# A helical minibinder against a DUF4304 protein

## The starting design and how it sits

The starting design is an 84-residue helical minibinder set against a DUF4304 domain-containing protein from Bacillales. All structures and binding outcomes here are computational estimates, and none has been measured.

Target sequence: MESNQRKMMDNALKKIVTPVLRKQEFKGSFPHFRRTNEKIIDLITIQFNRWGGSIVVELATCPIEGVTMSWGEKIPPNKATAHHLNNRFRLGAKSVDEEGIWFDFENAKTEDDFDEIASSVVGLLNTSDRFWISMLLN

Starting binder: LEAVEKLLDAKTPDEFVEVGRREFQRAYEALPPEEREEFDIAFHKGAMEALRRVAAKHGWDEWDADWVYGQVIDIKSEVVKANQ

Predicted starting complex, target first:
């Protein structure tokens, strides 16, 4: 059974985060977004934390041709997600090995509370250029 | 595959992941190295089909189904790291 908080968080993310990702030229829909450039595909996967009321945001890149999993499954570029890459970067972390930010909504009650949390995700997405640029230059 | 049959009996997303990790680790560690690739292939193909059926059977929402999908993908890398 889906919790009311989780549904409200989902609604706020779709309302506030999706337009920002579109302006950054990402395509797709929750929970997976893709932005293809000349050389690689930028990937964003958004996850609810099963243990509590929080979300995490995973960033990754994959080759323009997609990913072949170790068990032989070929993931085409239009279906690739951060799940398919081992080297994932959590939004808010300083490096690949860091845990990143869990965007906590346990105490959120009103629509404004959830909107504030979704806005903090936007703020950090706007500072992810360092990650994307480093992957593009390589 | 016995590990996959146990996955079909899971009722919750957390149970599916727990069973999957436990059964994969047990079988993978018991196999000689030259048989591990074949097991990996069979397990992941079967686990993905089991996930589809179990999620539909119990009405998991897309967020839960996607979370389980990511956990299943990560099972092998978690076991490989633990054995290093």
């Amino acid at each position: 059974m889906e919790s009311n908080q989780r549904k409200m968080m989902d609604n706020a993310l779709k309302k506030i985060v999706t337009p920002v990702l579109r302006k950054q030229e990402f395509k797709g829909s929750f929970p997976h977004f893709r932005r293809t450039n000349e050389k690689i595909i930028d990937l964003i996967t958004i996850q609810f934390n099963r243990w509590g009321g929080s979300i995490v945001v995973e960033l990754a890149t994959c080759p323009i041709e997609g990913v072949t999993m170790s068990w032989g499954e070929k993931i085409p570029p239009n279906k690739a997600t951060a799940h398919h890459l081992n080297n994932r970067f959590r939004l808010g972390a300083k490096s690949v090995d860091e845990e990143g930010i869990w965007f906590d909504f346990e105490n959120a009650k009103t629509e404004d509370d959830f909107d504030e949390i979704a806005s903090s995700v936007v703020g950090l997405l706007n500072t992810s250029d360092r990650f994307w640029i480093s992957m593009l230059l390589n | 595959l016995e590990a996959v049959e146990k996955l079909l009996d899971a009722k919750t997303p957390d149970e599916f992941v727990e069973v999957g990790r436990r059964e994969f680790q047990r079988a993978y560690e018991a196999l000689p190295p030259e048989e591990r690739e074949e097991f990996d292939i069979a397990f992941h193909k079967g686990a993905m089909e089991a996930l589809r059926r179990v999620a539909a059977k119990h009405g998991w929402d897309e967020w839960d189904a996607d979370w389980v999908y990511g956990q299943v993908i990560d099972i092998k890398s978690e076991v490989v790291k633990a054995n290093q």

The binder's fourth helix makes most of the contacts. Its Trp63 rests against target Asp10, Phe30, Pro31, Ile46 and Phe48, and its Asp66 hydrogen-bonds to target His32 and His83. Further along, binder Tyr69 and Ile73 meet a patch formed by target Trp71, His83 and His84. From the third helix, binder Ile41 and His44 also lean on that tryptophan.

Acidic binder residues form salt bridges with target arginines: Asp14 with Arg50, Asp61 with Arg6, Asp64 with both, and Asp74 with Arg88. Each candidate is compared with the parent, meaning the best design so far.

## Asp14Glu + Val80Ala

With Asp14Glu + Val80Ala, the parent is predicted to be outperformed as a binder. Position 14, in the binder's second helix, keeps its salt bridge to target Arg50, while position 80 has no steady contact before or after. Binder Trp63 loses touch with target Ile46. Glutamate's longer reach and greater helix preference may help, but the two replacements cannot be separated. This candidate becomes the parent.

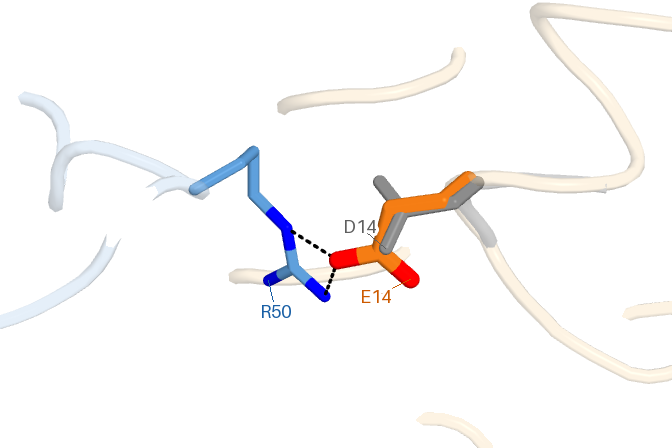
Asp14Glu beside target Arg50, with the old side chain gray, the new one orange and target residues blue. Each close-up shows one of several predicted models, with close polar atoms joined by dashes; some don't hold up in repeat predictions, and the text doesn't count them.

## Ile41Val + Gly70Phe

Checked in silico, Ile41Val + Gly70Phe looks like a downgrade. Valine still meets target Trp71, and phenylalanine presses on target His32 and His83 where glycine only grazed His83. The binder shifts, losing its Asp61 bridge to target Arg6 and its Trp63 contacts with target Asp10 and Phe30. It gains others, including a hydrogen bond from Tyr69 to target Glu73, but the ring may be too bulky for the original fit. The parent stays.

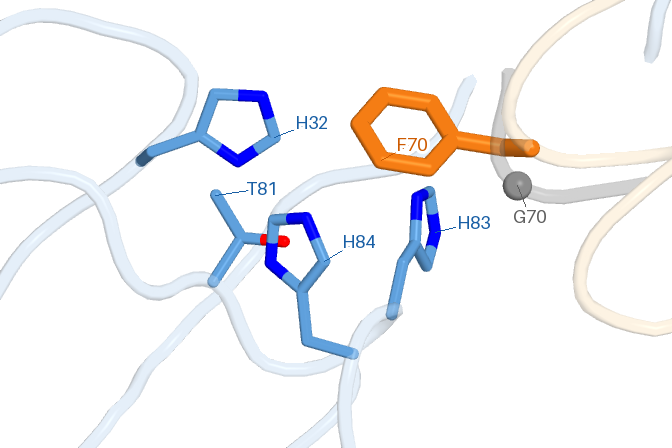
Gly70Phe near target His32, His83 and His84.

## Asp66Ala

When it comes to Asp66Ala, predicted binding gets much worse. In the parent, this aspartate lies against target Pro31 and hydrogen-bonds to target His32 and His83. Alanine's side chain cannot accept hydrogen bonds, and the candidate has no reliable placement on the target. The carboxylate appears to be an anchor, and it is retained.

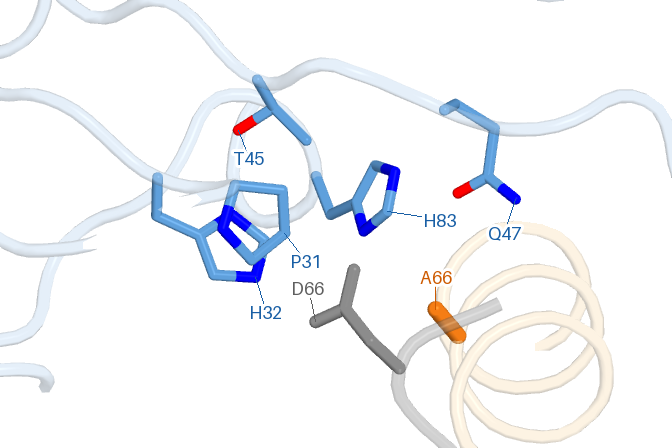
Asp66Ala with target Pro31, His32 and His83.

## Ile73Thr

Ile73Thr is predicted to impair binding severely. The binder's isoleucine packs against target Trp71 and His83. Threonine keeps the tryptophan contact and trades the His83 packing for a hydrogen bond to that residue's backbone, while binder Asp40 also reaches target Trp71. A new hydrogen bond apparently cannot repay the loss of nonpolar surface between these rings, so isoleucine stays.

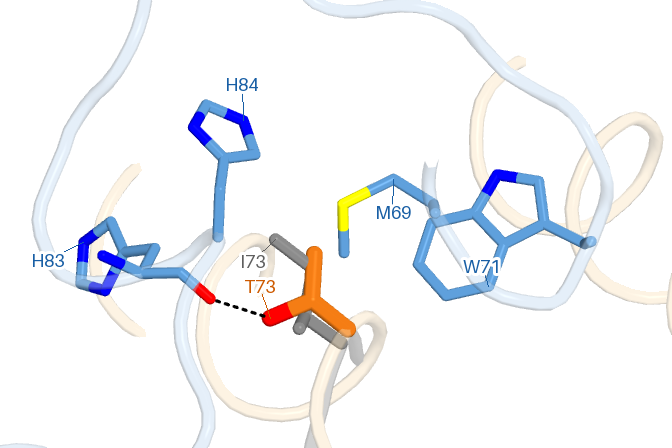
Ile73Thr among target Met69, Trp71, His83 and His84.

## Asp66His

The computed verdict on Asp66His is strongly detrimental, and no convincing complex emerges. Histidine can form hydrogen bonds, but it is larger than aspartate and lacks the negative charge. Together with the alanine result, this suggests that target His32 and His83 favor a compact, charged acceptor. The parent is kept.

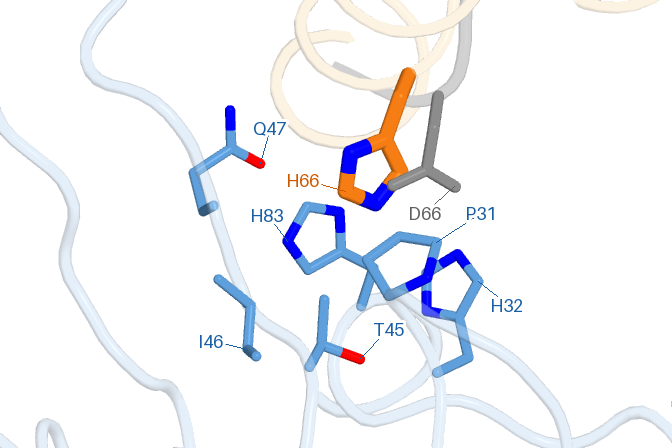
Asp66His facing target Pro31, His32 and His83.

## Trp63Tyr + Asp74Glu

If Trp63Tyr + Asp74Glu goes ahead, the parent is expected to remain the better binder. Tyrosine preserves the packing on target Asp10, Phe30, Pro31 and Phe48 and adds a hydrogen bond to Asp10. Glutamate preserves the bridge to target Arg88. The contacts do not explain the decline, and neither replacement is adopted.

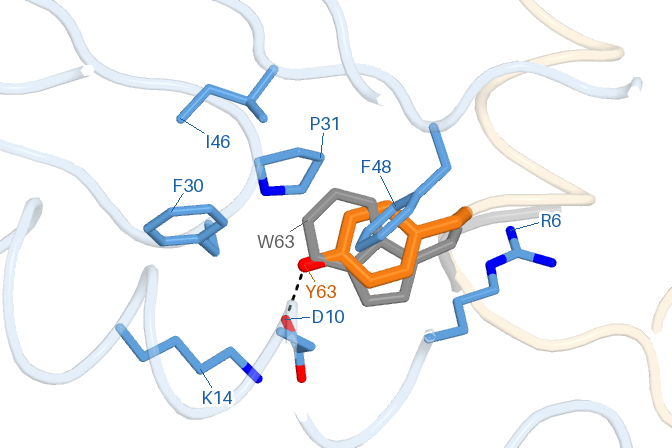
Trp63Tyr near target Asp10, Phe30, Pro31 and Phe48.

## Glu14Gln + His44Leu

Modelling Glu14Gln + His44Leu points to a major downgrade. Glutamine removes the charge that pairs with target Arg50, and leucine replaces a ring resting on target Trp71. The binder no longer settles into a dependable position. Either loss could be responsible, and both original residues remain.

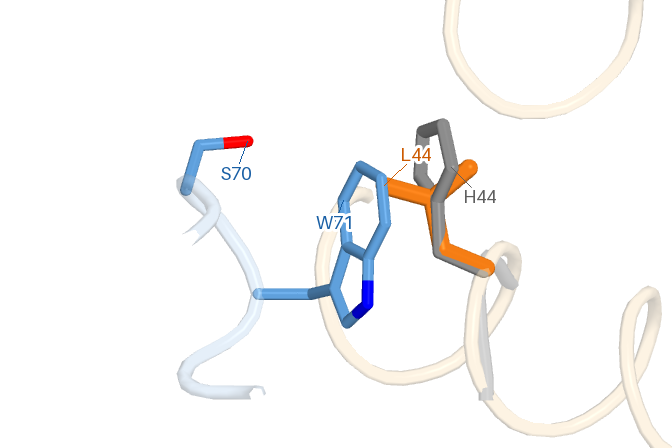
His44Leu near target Ser70 and Trp71, with the candidate laid onto the parent's pose.

## Trp63Gln + Tyr69Arg

With Trp63Gln + Tyr69Arg, predicted binding falls steeply and the docking becomes uncertain. The pair removes both the tryptophan lying against target Phe30 and Phe48 and the tyrosine that packs on target His83 and hydrogen-bonds to His84. Arginine also brings positive charge toward a largely basic surface. The cost cannot be assigned to one site, and the parent stands.

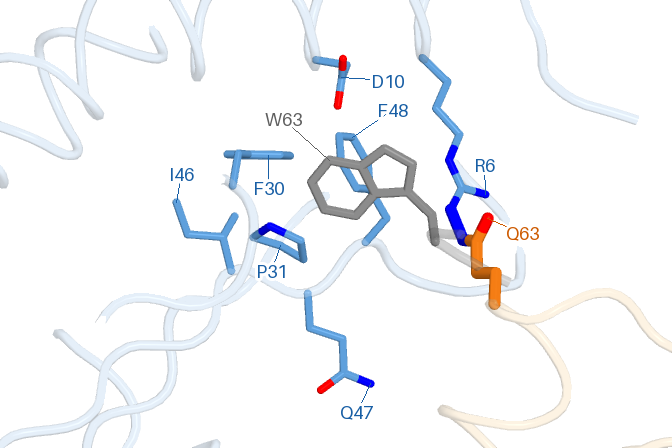
Trp63Gln beside target Asp10, Phe30, Pro31 and Phe48.

## Glu14Gly + Asp61Met

For Glu14Gly + Asp61Met, the prediction is a large impairment, with no clear binding arrangement. Binder Glu14 and the loop residue Asp61 pair with target Arg50 and Arg6, respectively, and neither replacement can form a salt bridge. Glycine may also loosen the second helix. The candidate is dropped.

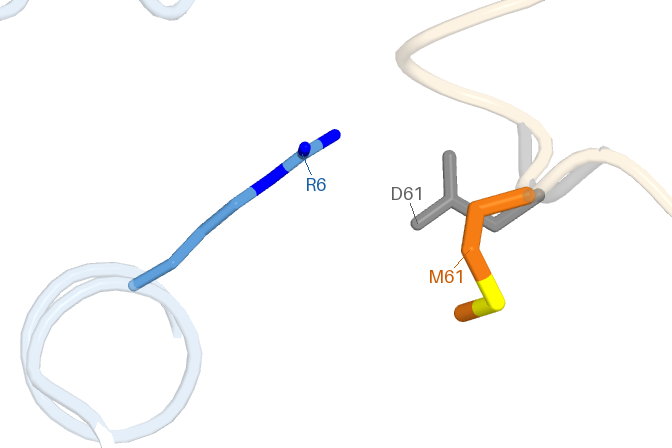
Asp61Met near target Arg6, with the candidate laid onto the parent's pose.

## Gly70Pro + Asp74Met

Gly70Pro + Asp74Met is judged highly detrimental in the calculation, which finds no trustworthy pose. Proline lacks the amide hydrogen a helix needs and may distort the binder's main contact helix next to target His83. Methionine gives up the bridge to target Arg88. Either could contribute, and the parent is unchanged.

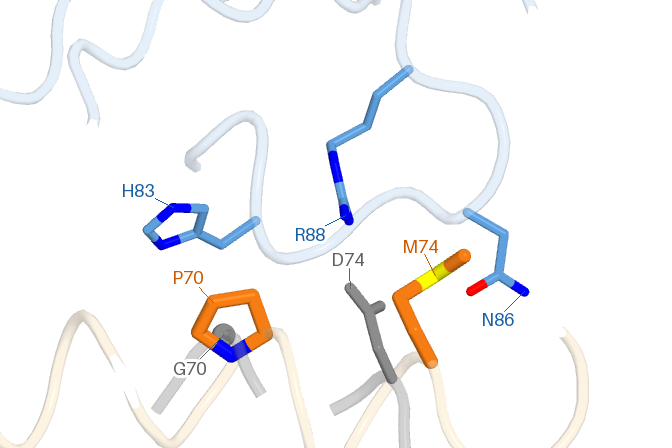
Gly70Pro and Asp74Met near target His83, Asn86 and Arg88.

## Asp40Thr + Glu62Arg

Against Asp40Thr + Glu62Arg, the parent is predicted to be by far the better binder, and the candidate cannot be placed with confidence. Binder Asp40 only brushes target Ser70, and binder Glu62 only brushes target Lys14, so direct contacts explain little. Reversing the charge near that lysine may cause repulsion. Neither replacement is kept.

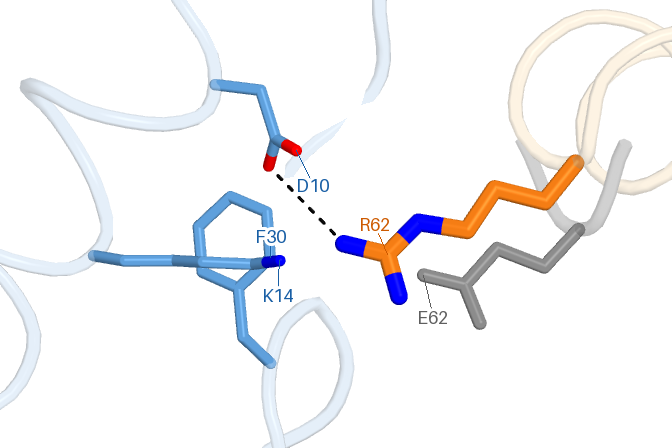
Glu62Arg near target Asp10, Lys14 and Phe30.

## Glu14Ala + Asp74Glu

In silico, Glu14Ala + Asp74Glu looks like a steep downgrade, leaving the binder without a well-defined position. Alanine cannot bridge to target Arg50. Glutamate at 74 could reach target Arg88 in an earlier candidate, which casts more suspicion on position 14, although that candidate also fared worse. The parent carries on.

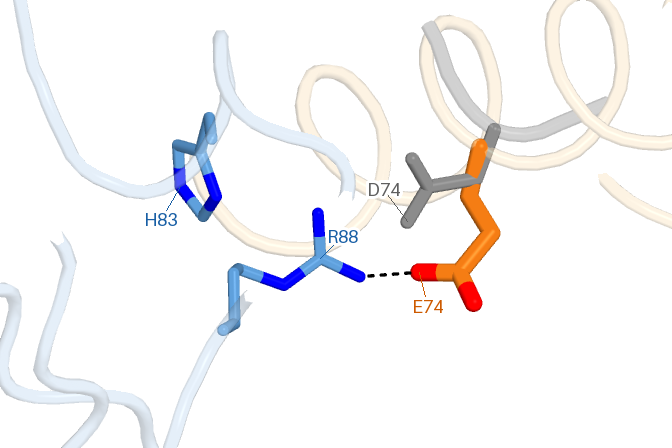
Asp74Glu beside target His83 and Arg88.

## Trp63Asn

As for Trp63Asn, predicted binding gets much better. The tryptophan's packing on target Asp10, Phe30, Pro31 and Phe48 disappears, and asparagine merely grazes target Arg50. The binder moves, bringing its second helix against the target: Glu14 now packs on Arg50, and Val17 and Glu18 engage Trp51. Binder Asp61 and Asp64 lose their bridges to target Arg6, and binder Asp66 loses a hydrogen bond to target His83.

A short side chain may permit a fit that the large ring obstructed. The earlier tyrosine and glutamine are both larger than asparagine, but each came with a second replacement, so neither tests this cleanly. This candidate is the new parent.

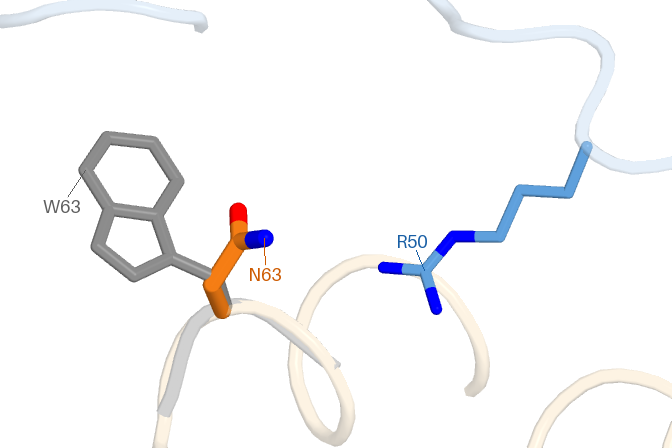
Trp63Asn near target Arg50, with the old binder laid onto the new pose.

## Ser77Asp + Ala82Arg

Ser77Asp + Ala82Arg brings a predicted severe impairment and no credible docking. Neither original residue touches the target steadily, so lost contacts offer no explanation. The new charges might disturb the end of the fourth helix or its approach to the target. Both are discarded.

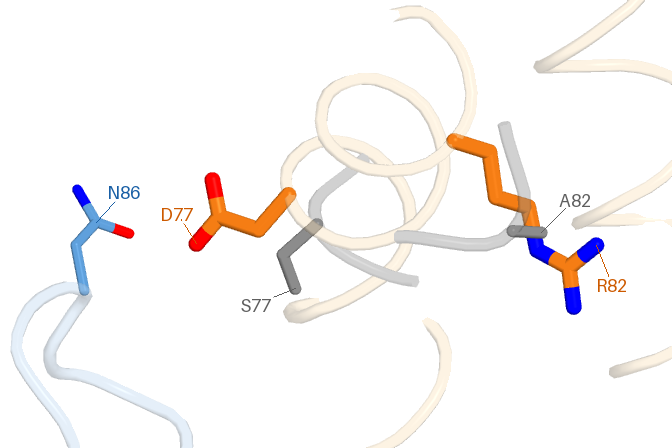
Ser77Asp and Ala82Arg near target Asn86, with the candidate laid onto the parent's pose.

## Glu14Gln

The modelled verdict on Glu14Gln alone is strongly detrimental. In this parent, the glutamate bridges to both target Arg6 and Arg50, whereas glutamine manages only a hydrogen bond to the Arg50 backbone. Binder Val17 and Glu18 release target Trp51. New contacts from binder Asn63 to target Asp10 and Phe48, and from binder Asp64 to target Arg6, do not compensate. Since the two side chains are similar in size, charge is the likely requirement, consistent with every earlier neutral replacement here. Glutamate stays.

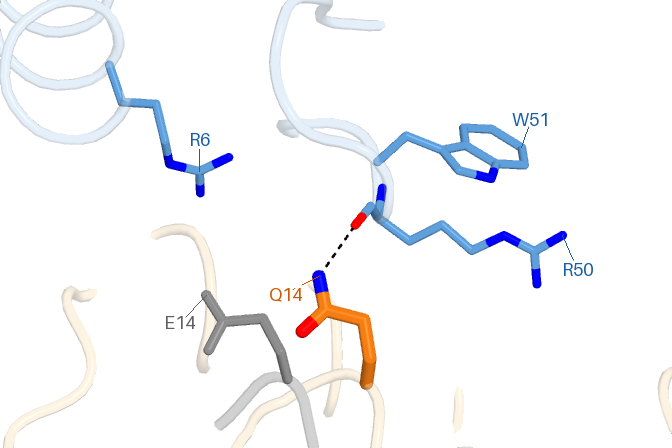
Glu14Gln with target Arg6, Arg50 and Trp51.

## Arg21Lys + Tyr69Ser

If Arg21Lys + Tyr69Ser is made, the parent is expected to bind far better than the candidate, whose placement is unresolved. Binder Arg21 lies against target Trp51, and lysine lacks its flat guanidinium group. Binder Tyr69 hydrogen-bonds to target Glu73 and His84, a reach serine probably cannot match. The effects are confounded, and the parent is retained.

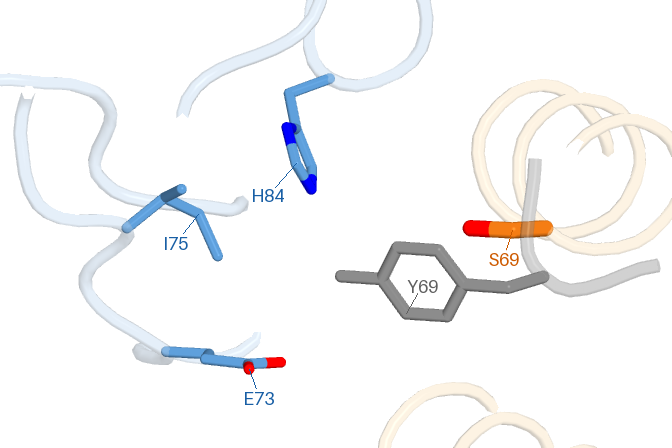
Tyr69Ser near target Glu73, Ile75 and His84.

## Asp40Gly + Lys76Met

Checked computationally, Asp40Gly + Lys76Met looks like an upgrade. Neither original residue has a steady target contact. Methionine now packs on target Trp71, while glycine sits lightly against target Trp71 and Glu73. The binder shifts again: its Tyr28, Glu37 and Pro13 meet target Trp71, Gly72 and Arg50, respectively, while its Val17 and Glu18 leave target Trp51.

Methionine plausibly gives the tryptophan a nonpolar partner, and glycine may make room while removing an acid near target Glu73. Neither is tested alone, and both pass into the new parent.

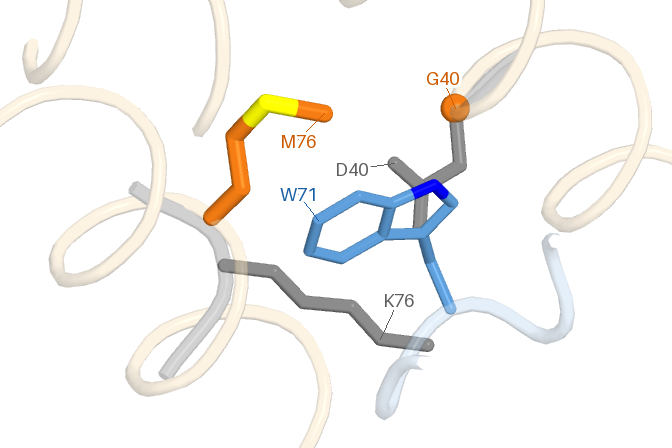
Asp40Gly and Lys76Met around target Trp71, with the old binder laid onto the new pose.

## Gly70Ser + Lys81Gln

With Gly70Ser + Lys81Gln, modelled binding gets much worse. Serine presses on target His83, and glutamine exchanges lysine's packing on target Ser70 for a hydrogen bond. Elsewhere, binder Asn63 loses its hydrogen bond to target Asp10, and binder Asp64 and Asp66 lose packing on target Arg50 and His83. Even a small side chain at 70 may crowd the interface, though every replacement there had a companion. The parent stays.

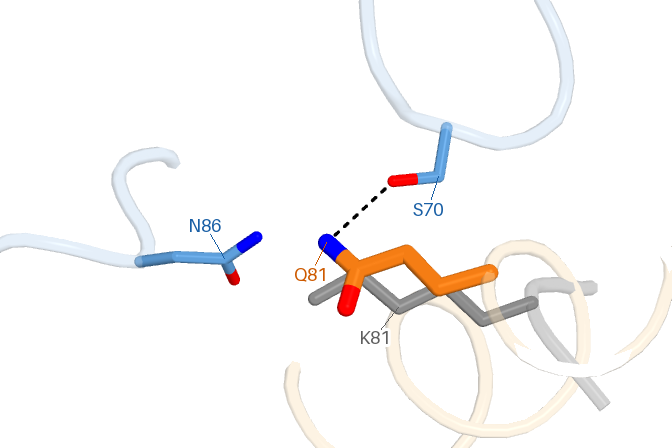
Lys81Gln beside target Ser70 and Asn86.

## The final design

The best design overall carries Asp14Glu + Asp40Gly + Trp63Asn + Lys76Met + Val80Ala. It is predicted to bind far better than the starting design, with a confidently modelled interface.

Final binder: LEAVEKLLDAKTPEEFVEVGRREFQRAYEALPPEEREEFGIAFHKGAMEALRRVAAKHGWDENDADWVYGQVIDIMSEVAKANQ

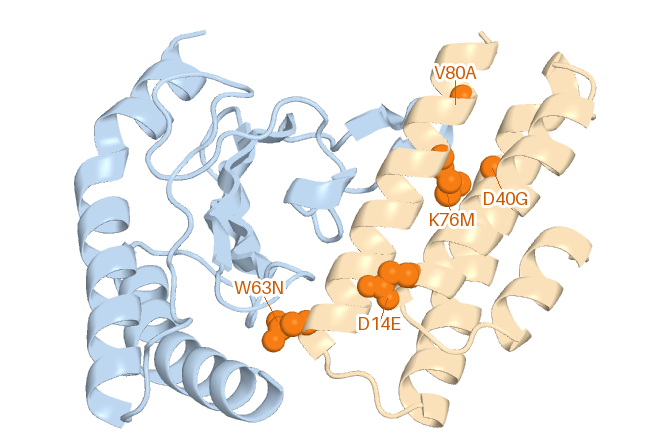
The final complex, with the target pale blue, the binder pale orange and side chains that differ from the start shown as orange spheres.

## What this target wants from a binder

The predictions favor acidic side chains facing the target's arginines and histidines. The clearest cases are binder Glu14, paired with target Arg50, and binder Asp66, hydrogen-bonded to target His32 and His83. Binder Asp61, Asp64 and Asp74 complete the network with target Arg6, Arg50 and Arg88, though their individual value is untested.

Around target Trp71, the models favor nonpolar and ring contacts. Binder Ile73 has the strongest evidence, and Tyr28, His44, Met76 and Ala80 join it. Nearby, binder Tyr69 packs against and hydrogen-bonds to target His84.

Small residues are favored elsewhere. At binder position 63, asparagine does far better than tryptophan and ends up hydrogen-bonded to target Asp10 and resting on target Phe48. Glycine at binder positions 40 and 70 has more tentative support. The predictions argue against neutralizing the acids at 14 and 66, making 73 small and polar, or adding bulk at 63 or 70 merely to gain contacts.